Client: The target is a winged helix DNA-binding protein from Actinomycetota, possibly just one domain of it.

Target sequence: MGPLDAPTRDWAAELGLPADVGILARLVRLQLLLQRVLDDIAGTAGVSAADYLVLAVVRRSPDQRATPGRICEILDRTSGGMSLALDRLEKAGWLRRSADPDDRRRVVVELTPEGLAVATRVNADLHAWEESLGLSDAQQRTTARVVDQLLAAFESTAAGPAPA

Starting 87-residue minibinder: SQEAEYKRDQGEARELAGDPEAFMKAIRKHGAILEKKAAAGEYLTAHEEAFLNHYRNMIAKGKSDEEIMAVFRKHPNIIIQVVIKAR

Co-folded model of the target and the binder:
């Protein structure tokens, strides 16, 4: 039975937290817990959680190709940190960089077959961990909907993305 | 290489999963080990946590040995990390 199975749970009261515990404390706690899971699972594949996320973004990108700028945007990372990550991953043989055929001054990142295998394996492990949480299909749909609402709110305060 | 090692471990996990008596025996053994670690307050890795959660969920639902094995067959890397590499 997972935490979301109980109707109308008051997590703040159950944890003895002050009444002024909003969504931020919960999100920070979820982020810390998820980071540990990412570190553990990616580590068994010989990749840091941060570098795994680069592979994951490229894997999920259209045609499994992405520019470094797009990857930075999705992962909220600096260009310098991204360059170092791409160097490591290319040296490991998991991705390659090439010139964009439509604009030779742009770099395109693609996964090698080995990089795709690593990213796919780590992704499958993460889904197996997620499944172990025991959430029902209805709970998963509700959770996804709430998280999408939060993402939309966060994106709009960044004065950033226009809706597609 | 880590990919070559993973493929060897994958083969071992597949062989184990293909022997139901041995597979279920291994699942029970490691379930018991992880229950003791959890009761003692010891840190569990994400794979150990996932293993124990799946095992507990199946036991709580009264699932048969065959049903329990079917779940773990879907997640071979959990078996690799918890059972194969524990040797």
């Amino acid at each position: 039975m997972g935490p979301l199975d109980a109707p109308t749970r008051d997590w703040a009261a159950e944890l003895g937290l002050p009444a002024d515990v909003g969504i931020l404390a919960r999100l920070v706690r979820l982020q810390l817990l998820l980071q540990r899971v990412l570190d553990d699972i990616a580590g068994t594949a010989g990749v840091s959680a941060a570098d795994y996320l680069v592979l994951a973004v490229v894997r999920r990108s259209p045609d499994q190709r992405a520019t470094p700028g797009r990857i930075c945007e999705i992962l909220d990372r600096t260009s310098g940190g991204m360059s170092l990550a791409l160097d490591r991953l290319e040296k490991a043989g998991w991705l390659r960089r090439s010139a964009d055929p439509d604009d030779r001054r742009r770099v395109v990142v693609e996964l090698t077959p080995e990089g795709l295998a690593v990213a796919t394996r780590v992704n499958a492990d993460l889904h197996a961990w997620e499944e172990s949480l025991g959430l029902s299909d209805a709970q998963q749909r509700t959770t996804a909907r709430v998280v999408d609402q939060l993402l939309a709110a966060f994106e709009s305060t960044a004065a950033g993305p226009a809706p597609a | 290489s880590q990919e070559a090692e993973y493929k060897r471990d994958q083969g071992e996990a597949r062989e184990l999963a293909g022997d139901p008596e041995a597979f279920m025996k291994a699942i029970r053994k490691h379930g018991a080990i992880l229950e003791k670690k959890a009761a003692a307050g010891e840190y569990l890795t994400a794979h150990e946590e996932a293993f124990l959660n799946h095992y507990r969920n199946m036991i709580a639902k009264g699932k048969s040995d065959e049903e329990i094995m079917a779940v773990f067959r879907k997640h071979p890397n959990i078996i690799i990390q918890v059972v194969i590499k524990a040797r």

Where is the site?

Consultant: It is mostly helical, spanning target residues R36 to A45 and E114 to G134. Nothing here is measured in a lab: structures and outcomes alike are computed. Each trial mutates the template, meaning the best binder so far.

Client: Binder Y6 rests on target R121, while binder H75 touches target A128 and hydrogen-bonds to E131. Could Y6N/H75N weaken the interaction?

Consultant: Yes, it is predicted to. No reliable pose emerges. Asparagine may be too short to replace these rings, but either mutation could be responsible.

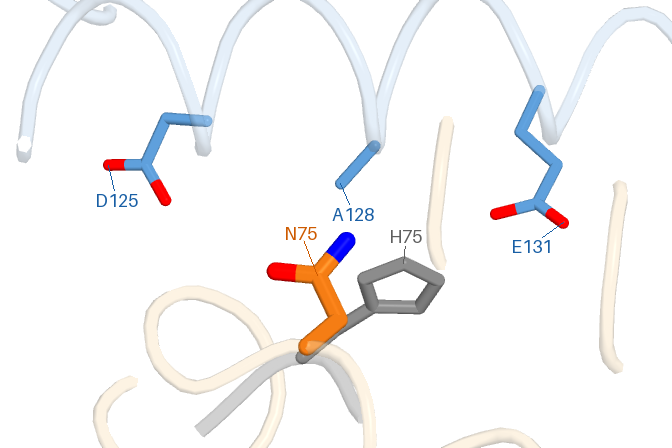
H75N laid onto the template's pose near target D125, A128 and E131, with the old side chain gray, the new one orange and target residues blue. Here and below, any dashes link polar atoms that lie close in one sampled model; only those that persist from model to model count as bonds in the text.

Client: Binder Y43, in a loop, lies against target R36 and hydrogen-bonds to D40. Is the Y43R version a better binder?

Consultant: No, they are predicted to be on par, so the template stays. Arginine forms a salt bridge with target D40 but brings positive charge close to R36, and binder E49 loses its hydrogen bond to target W129. The gain and costs plausibly cancel.

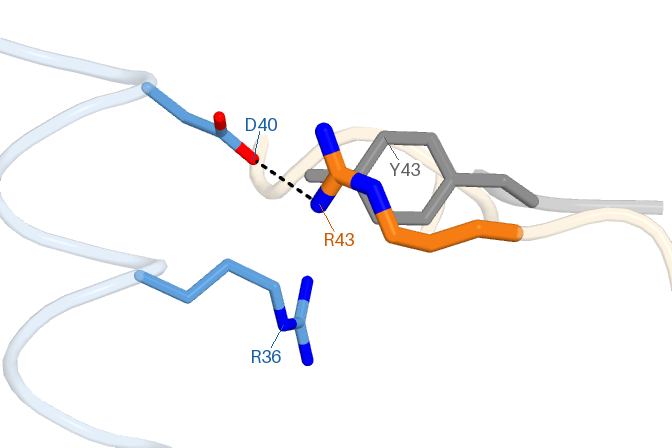
Y43R beside target R36 and D40.

Client: Binder Q2, in helix 1, hydrogen-bonds to the backbone of target G46. Would Q2F disrupt binding?

Consultant: Yes, predicted binding suffers, and the binder's placement becomes uncertain. Phenylalanine cannot make that side-chain bond, and in this template nothing seems to compensate.

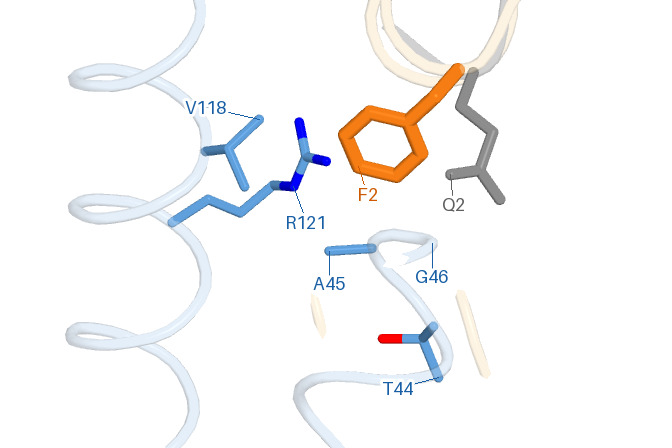
Q2F laid onto the template's pose near target A45, G46 and R121.

Client: Binder A50, in helix 3, sits against target W129. Could A50D weaken the interaction?

Consultant: Yes, it likely does, and no dependable pose remains. Pressing a carboxylate against the tryptophan probably costs it water without offering a charged partner.

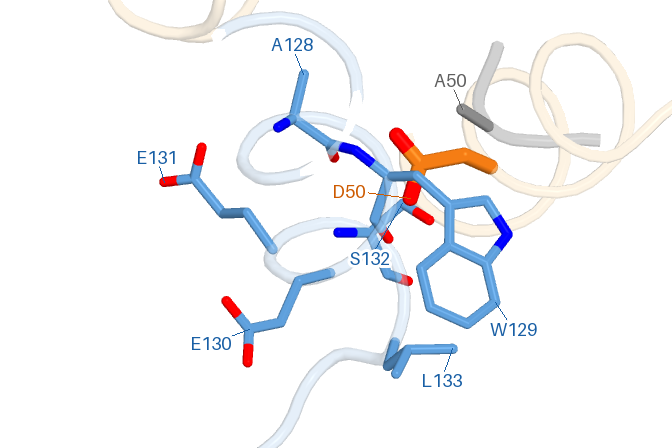
A50D laid onto the template's pose near target A128, W129 and S132.

Client: Binder Q2 bonds to target G46, and binder Q81, in helix 5, touches target T44. Is Q2F/Q81E a better binder?

Consultant: Yes, it is predicted to be, and it becomes the template. F2 meets target A45. E81 keeps the contact with target T44 and forms a salt bridge to R121, while binder E3 loses its own bridge to that arginine. Since Q2F alone fares worse, Q81E appears to make the difference, though whether it needs F2 is untested.

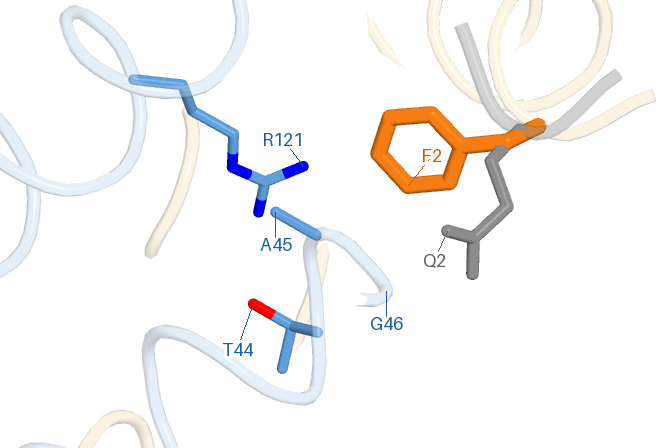
Q2F near target T44, A45, G46 and R121.

Client: Binder H54, in helix 3, lies against target E131 and S132 and hydrogen-bonds to the backbone of A128. Would H54F disrupt binding?

Consultant: No, it enhances predicted binding and is carried forward. Phenylalanine gives up the hydrogen bond but still covers target E131 and S132. A nonpolar ring may suit this spot because it is easier to bury.

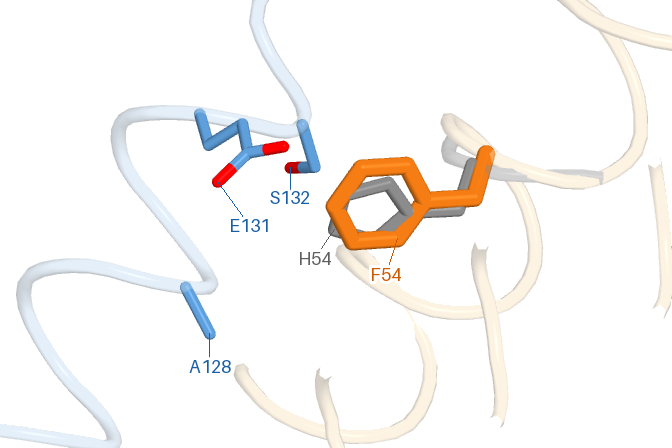
H54F beside target A128, E131 and S132.

Client: Binder Y6 rests on target R121, and binder E81 pairs with that arginine and touches target T44. Could Y6G/E81S weaken the interaction?

Consultant: Yes, the predicted loss is large, with no trustworthy pose. Two partners of target R121 vanish together, and glycine may also loosen the binder's first helix. Their shares cannot be separated.

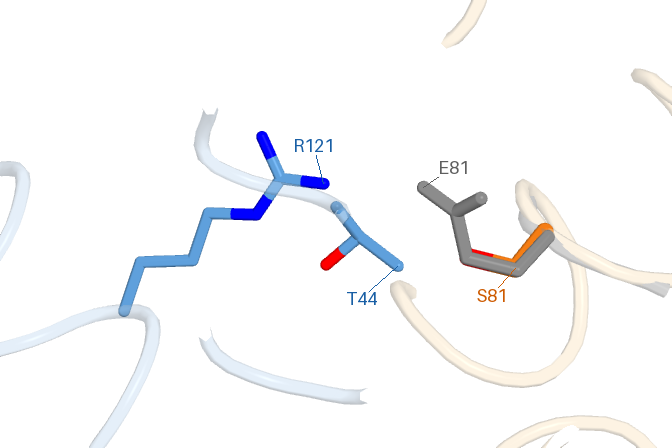
E81S near target T44 and R121.

Client: Binder E3 now sits near the like-charged target E114, while binder H30, in helix 2, has no lasting target contact. Is E3S/H30N a better binder?

Consultant: Yes, the prediction favors it, making it the template. S3 hydrogen-bonds to target E114 through both backbone and side chain, although binder K74 loses a salt bridge to target E131. N30 stays out of contact. Trading repulsion for hydrogen bonds is a plausible reason, but neither mutation is tested alone.

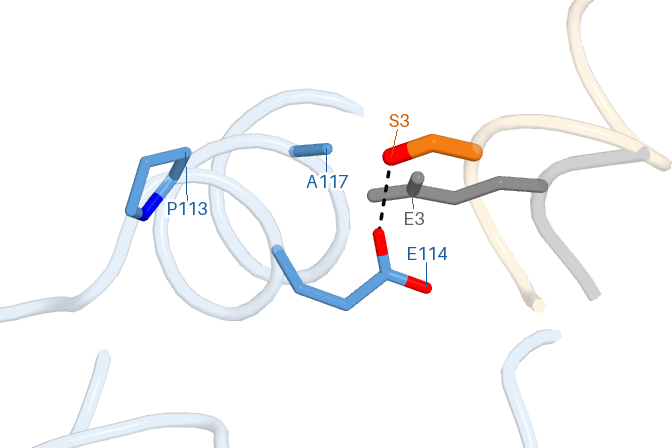
E3S near target P113, E114 and A117.

Client: Binder A46, in helix 3, nestles against target V37, D40 and I41, its backbone bonding to D40. Binder F54 covers target E131 and S132. Would A46S/F54M disrupt binding?

Consultant: Yes, predicted binding weakens. S46 keeps the same neighbors and hydrogen-bonds to target D40, while M54 touches target A128 and S132 but leaves E131. Binder Y43 loses contact with target R36, and binder N53 its bond to target S132. Either a hydroxyl among nonpolar groups or the missing ring could be the cause.

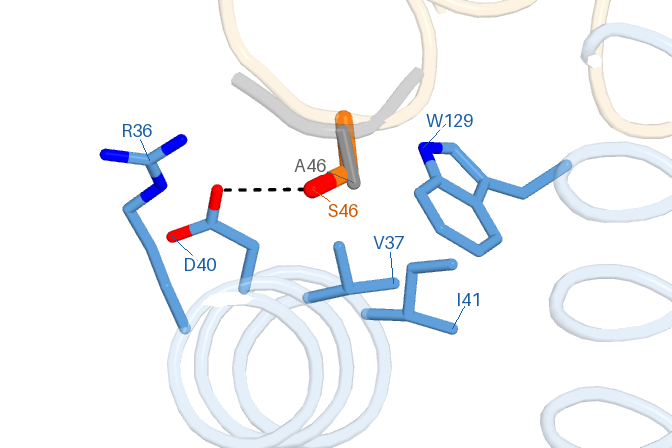
A46S among target V37, D40, I41 and W129.

Client: Binder Y6 leans on target R121, and binder T45, in a loop, only grazes target D40. Could Y6E/T45H weaken the interaction?

Consultant: Yes, it is expected to weaken it greatly. E6 forms a salt bridge with target R121, and H45 hydrogen-bonds to target T44 and the backbone of D40. However, binder F2 loses its contacts with target A45, E114 and A117. The new polar bonds seemingly cannot make up for that, whichever mutation causes it.

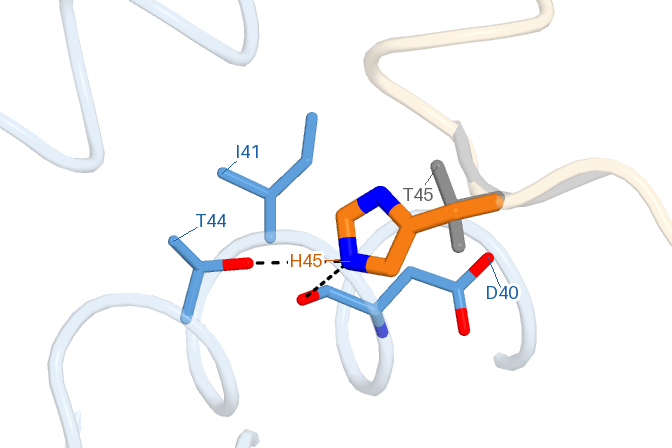
T45H beside target D40, I41 and T44.

Client: Binder Y43 touches target R36 and bonds to D40, while binder N57 has no steady partner in this template. Is Y43R/N57Q a better binder?

Consultant: Yes, it is predicted to be better, and both mutations are kept. R43 again bridges to target D40 while lying against R36, and the longer Q57 reaches the backbone of target S132 with a hydrogen bond. Y43R alone makes little difference on the starting design, which hints at Q57, but the template has changed since.

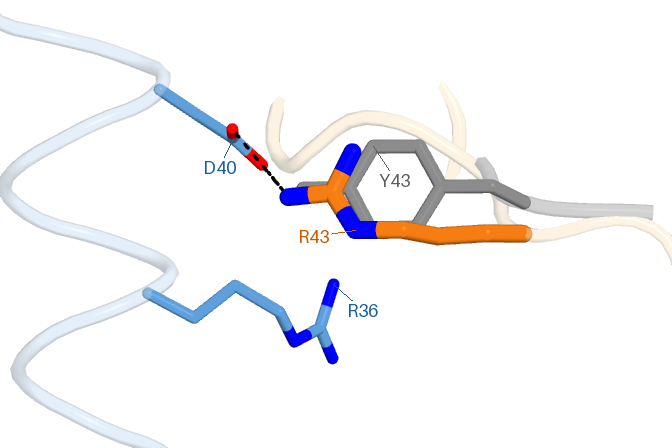
Y43R next to target R36 and D40.

Client: Binder E81 touches target T44 and pairs with R121. Would E81K disrupt binding?

Consultant: Yes, severely, according to the prediction. Lysine loses both contacts and places positive charge near target R121. Binder F2 gains a contact with target E114, but turning attraction into repulsion probably outweighs it.

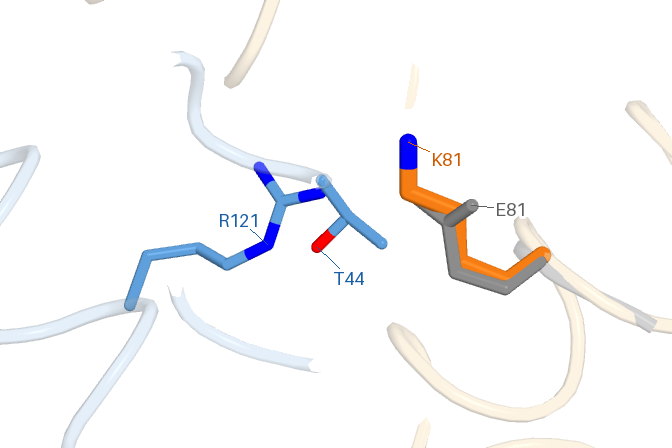
E81K near target T44 and R121.

Client: The backbone of binder L44, in a loop, hydrogen-bonds to target R36, and binder F54 lies on target E131 and S132. Could L44A/F54W weaken the interaction?

Consultant: Yes, it likely weakens it. A44 only brushes target R36 and D40, without that bond, while W54 adds target A128 to its contacts. Leucine may help hold the loop in place, or tryptophan may be too bulky; the pair leaves this open.

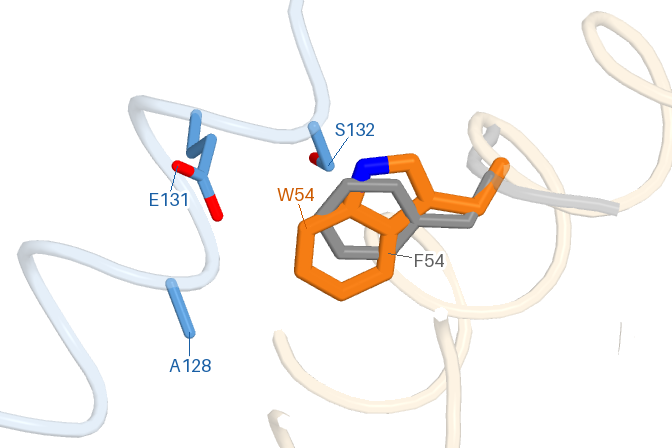
F54W beside target A128, E131 and S132.

Client: Taking that same F54 against target E131 and S132, is F54N alone a better binder?

Consultant: No, it is predicted to be poorer. Asparagine touches only target S132. Being small and polar, it probably covers too little, which fits the advantage of a nonpolar ring here.

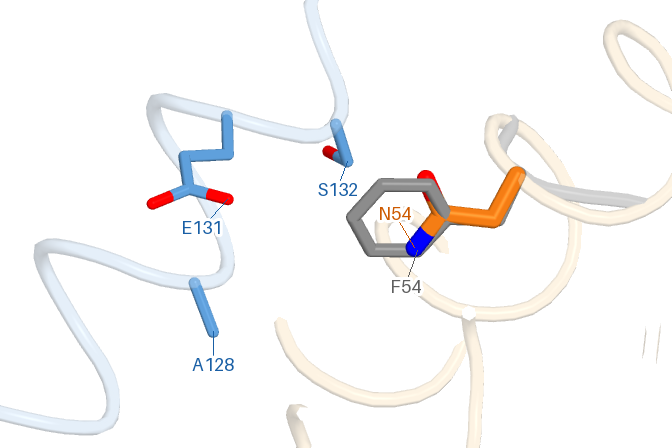
F54N near target A128, E131 and S132.

Client: Binder E49 pairs with target R36 and hydrogen-bonds to W129. Binder N77 touches target R121 and bonds to D125. Would E49Y/N77K disrupt binding?

Consultant: Yes, predicted binding falls sharply. Y49 lies against target W129 but loses both polar links. K77 forms a salt bridge with target D125 and a hydrogen bond with T44, yet binder F2 leaves target A117, V118 and R121. These losses probably outweigh the gains, though neither mutation can be singled out.

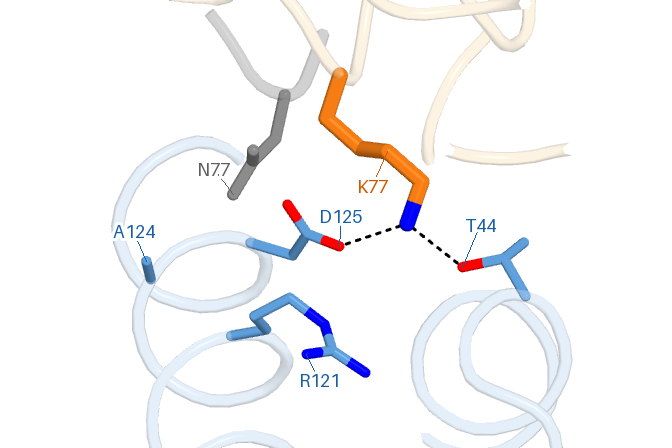
N77K among target T44, R121, A124 and D125.

Client: Binder A46 fits against target V37, D40 and I41. Could A46D weaken the interaction?

Consultant: Yes, the expected loss is large, and the binder has no convincing placement. Aspartate would crowd a snug, partly nonpolar spot and put negative charge beside target D40.

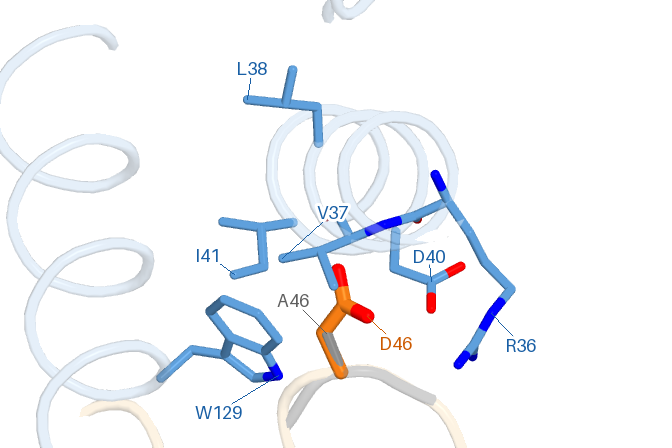
A46D laid onto the template's pose near target V37, D40 and I41.

Client: Binder F2 now contacts target A45, A117, V118 and R121, and its backbone bonds to E114. Is F2D a better binder?

Consultant: No, it is predicted to bind less well. D2 holds no lasting contact, binder S3 loses its bonds to target E114, and binder N77 leaves target R121. The ring apparently anchors the start of helix 1 in this template, on a largely nonpolar patch unsuited to aspartate.

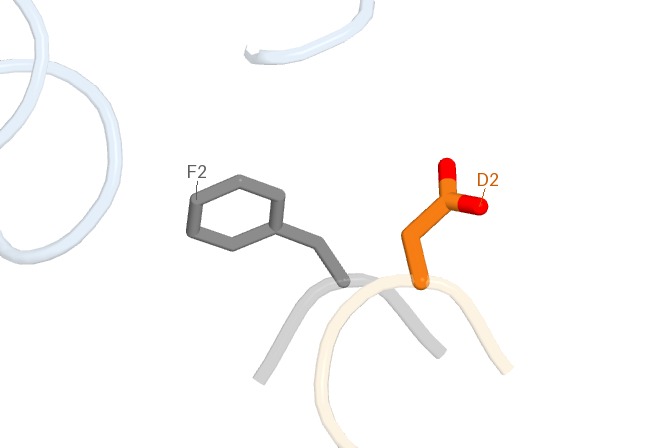
F2D with the old binder laid onto the new pose and no target residue close enough to draw.

Client: Binder A50 sits against target W129, and binder N53 touches and hydrogen-bonds to target S132. Would A50G/N53L disrupt binding?

Consultant: Yes, the predicted damage is large, leaving the pose unresolved. Glycine removes the methyl facing the tryptophan and may destabilize helix 3, while leucine cannot make the side-chain hydrogen bond. Either could matter.

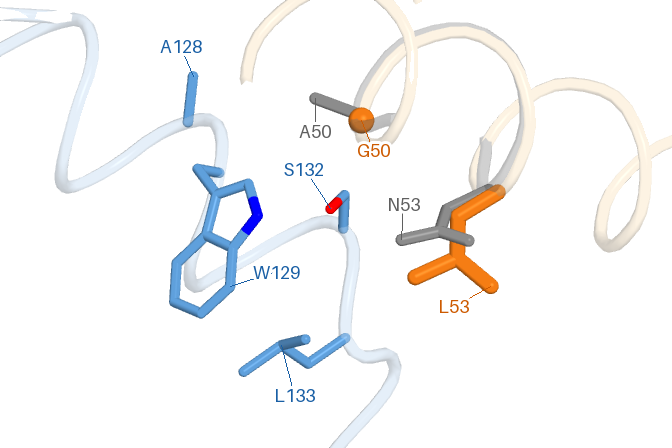
A50G/N53L laid onto the template's pose near target A128, W129, S132 and L133.

Client: Which design is best overall?

Consultant: The one carrying Q2F/E3S/H30N/Y43R/H54F/N57Q/Q81E. It is predicted to bind far better than the start, with a confidently modelled interface.

Final sequence: SFSAEYKRDQGEARELAGDPEAFMKAIRKNGAILEKKAAAGERLTAHEEAFLNFYRQMIAKGKSDEEIMAVFRKHPNIIIEVVIKAR

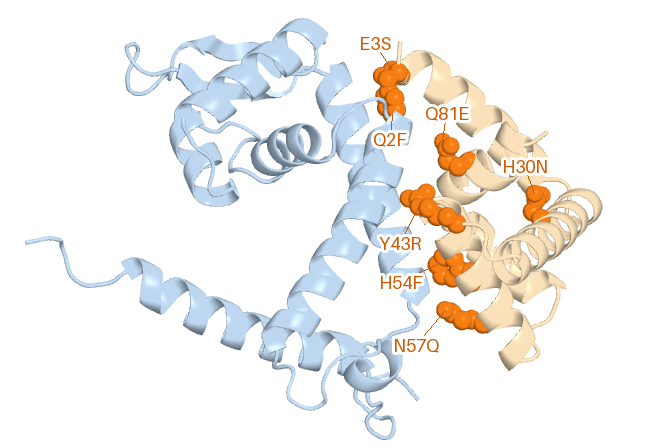
The final complex, with the target pale blue, the binder pale orange and side chains that differ from the start as orange spheres.

Client: What does this target want from a binder?

Consultant: The predictions favor small nonpolar side chains at binder positions 46 and 50, facing target V37, I41 and W129. They favor phenylalanine at binder 54, over target E131 and S132, and an acid at binder 81 for target R121. With that acid present, phenylalanine at binder 2 suits the patch around target A45, A117 and V118.

Less direct evidence supports keeping binder Y6 on target R121, binder S3 at target E114, and binder N53 and Q57 at target S132. The modelled interface also uses binder R43, L44 and E49 around target R36 and D40, binder H75 at target E131, and binder H47 and N77 at target D125, though H47 is never varied.

The predictions argue against aspartate at binder 2, 46 or 50, lysine at 81 and asparagine at 54. They also discourage adding salt bridges at the expense of the packing around binder F2.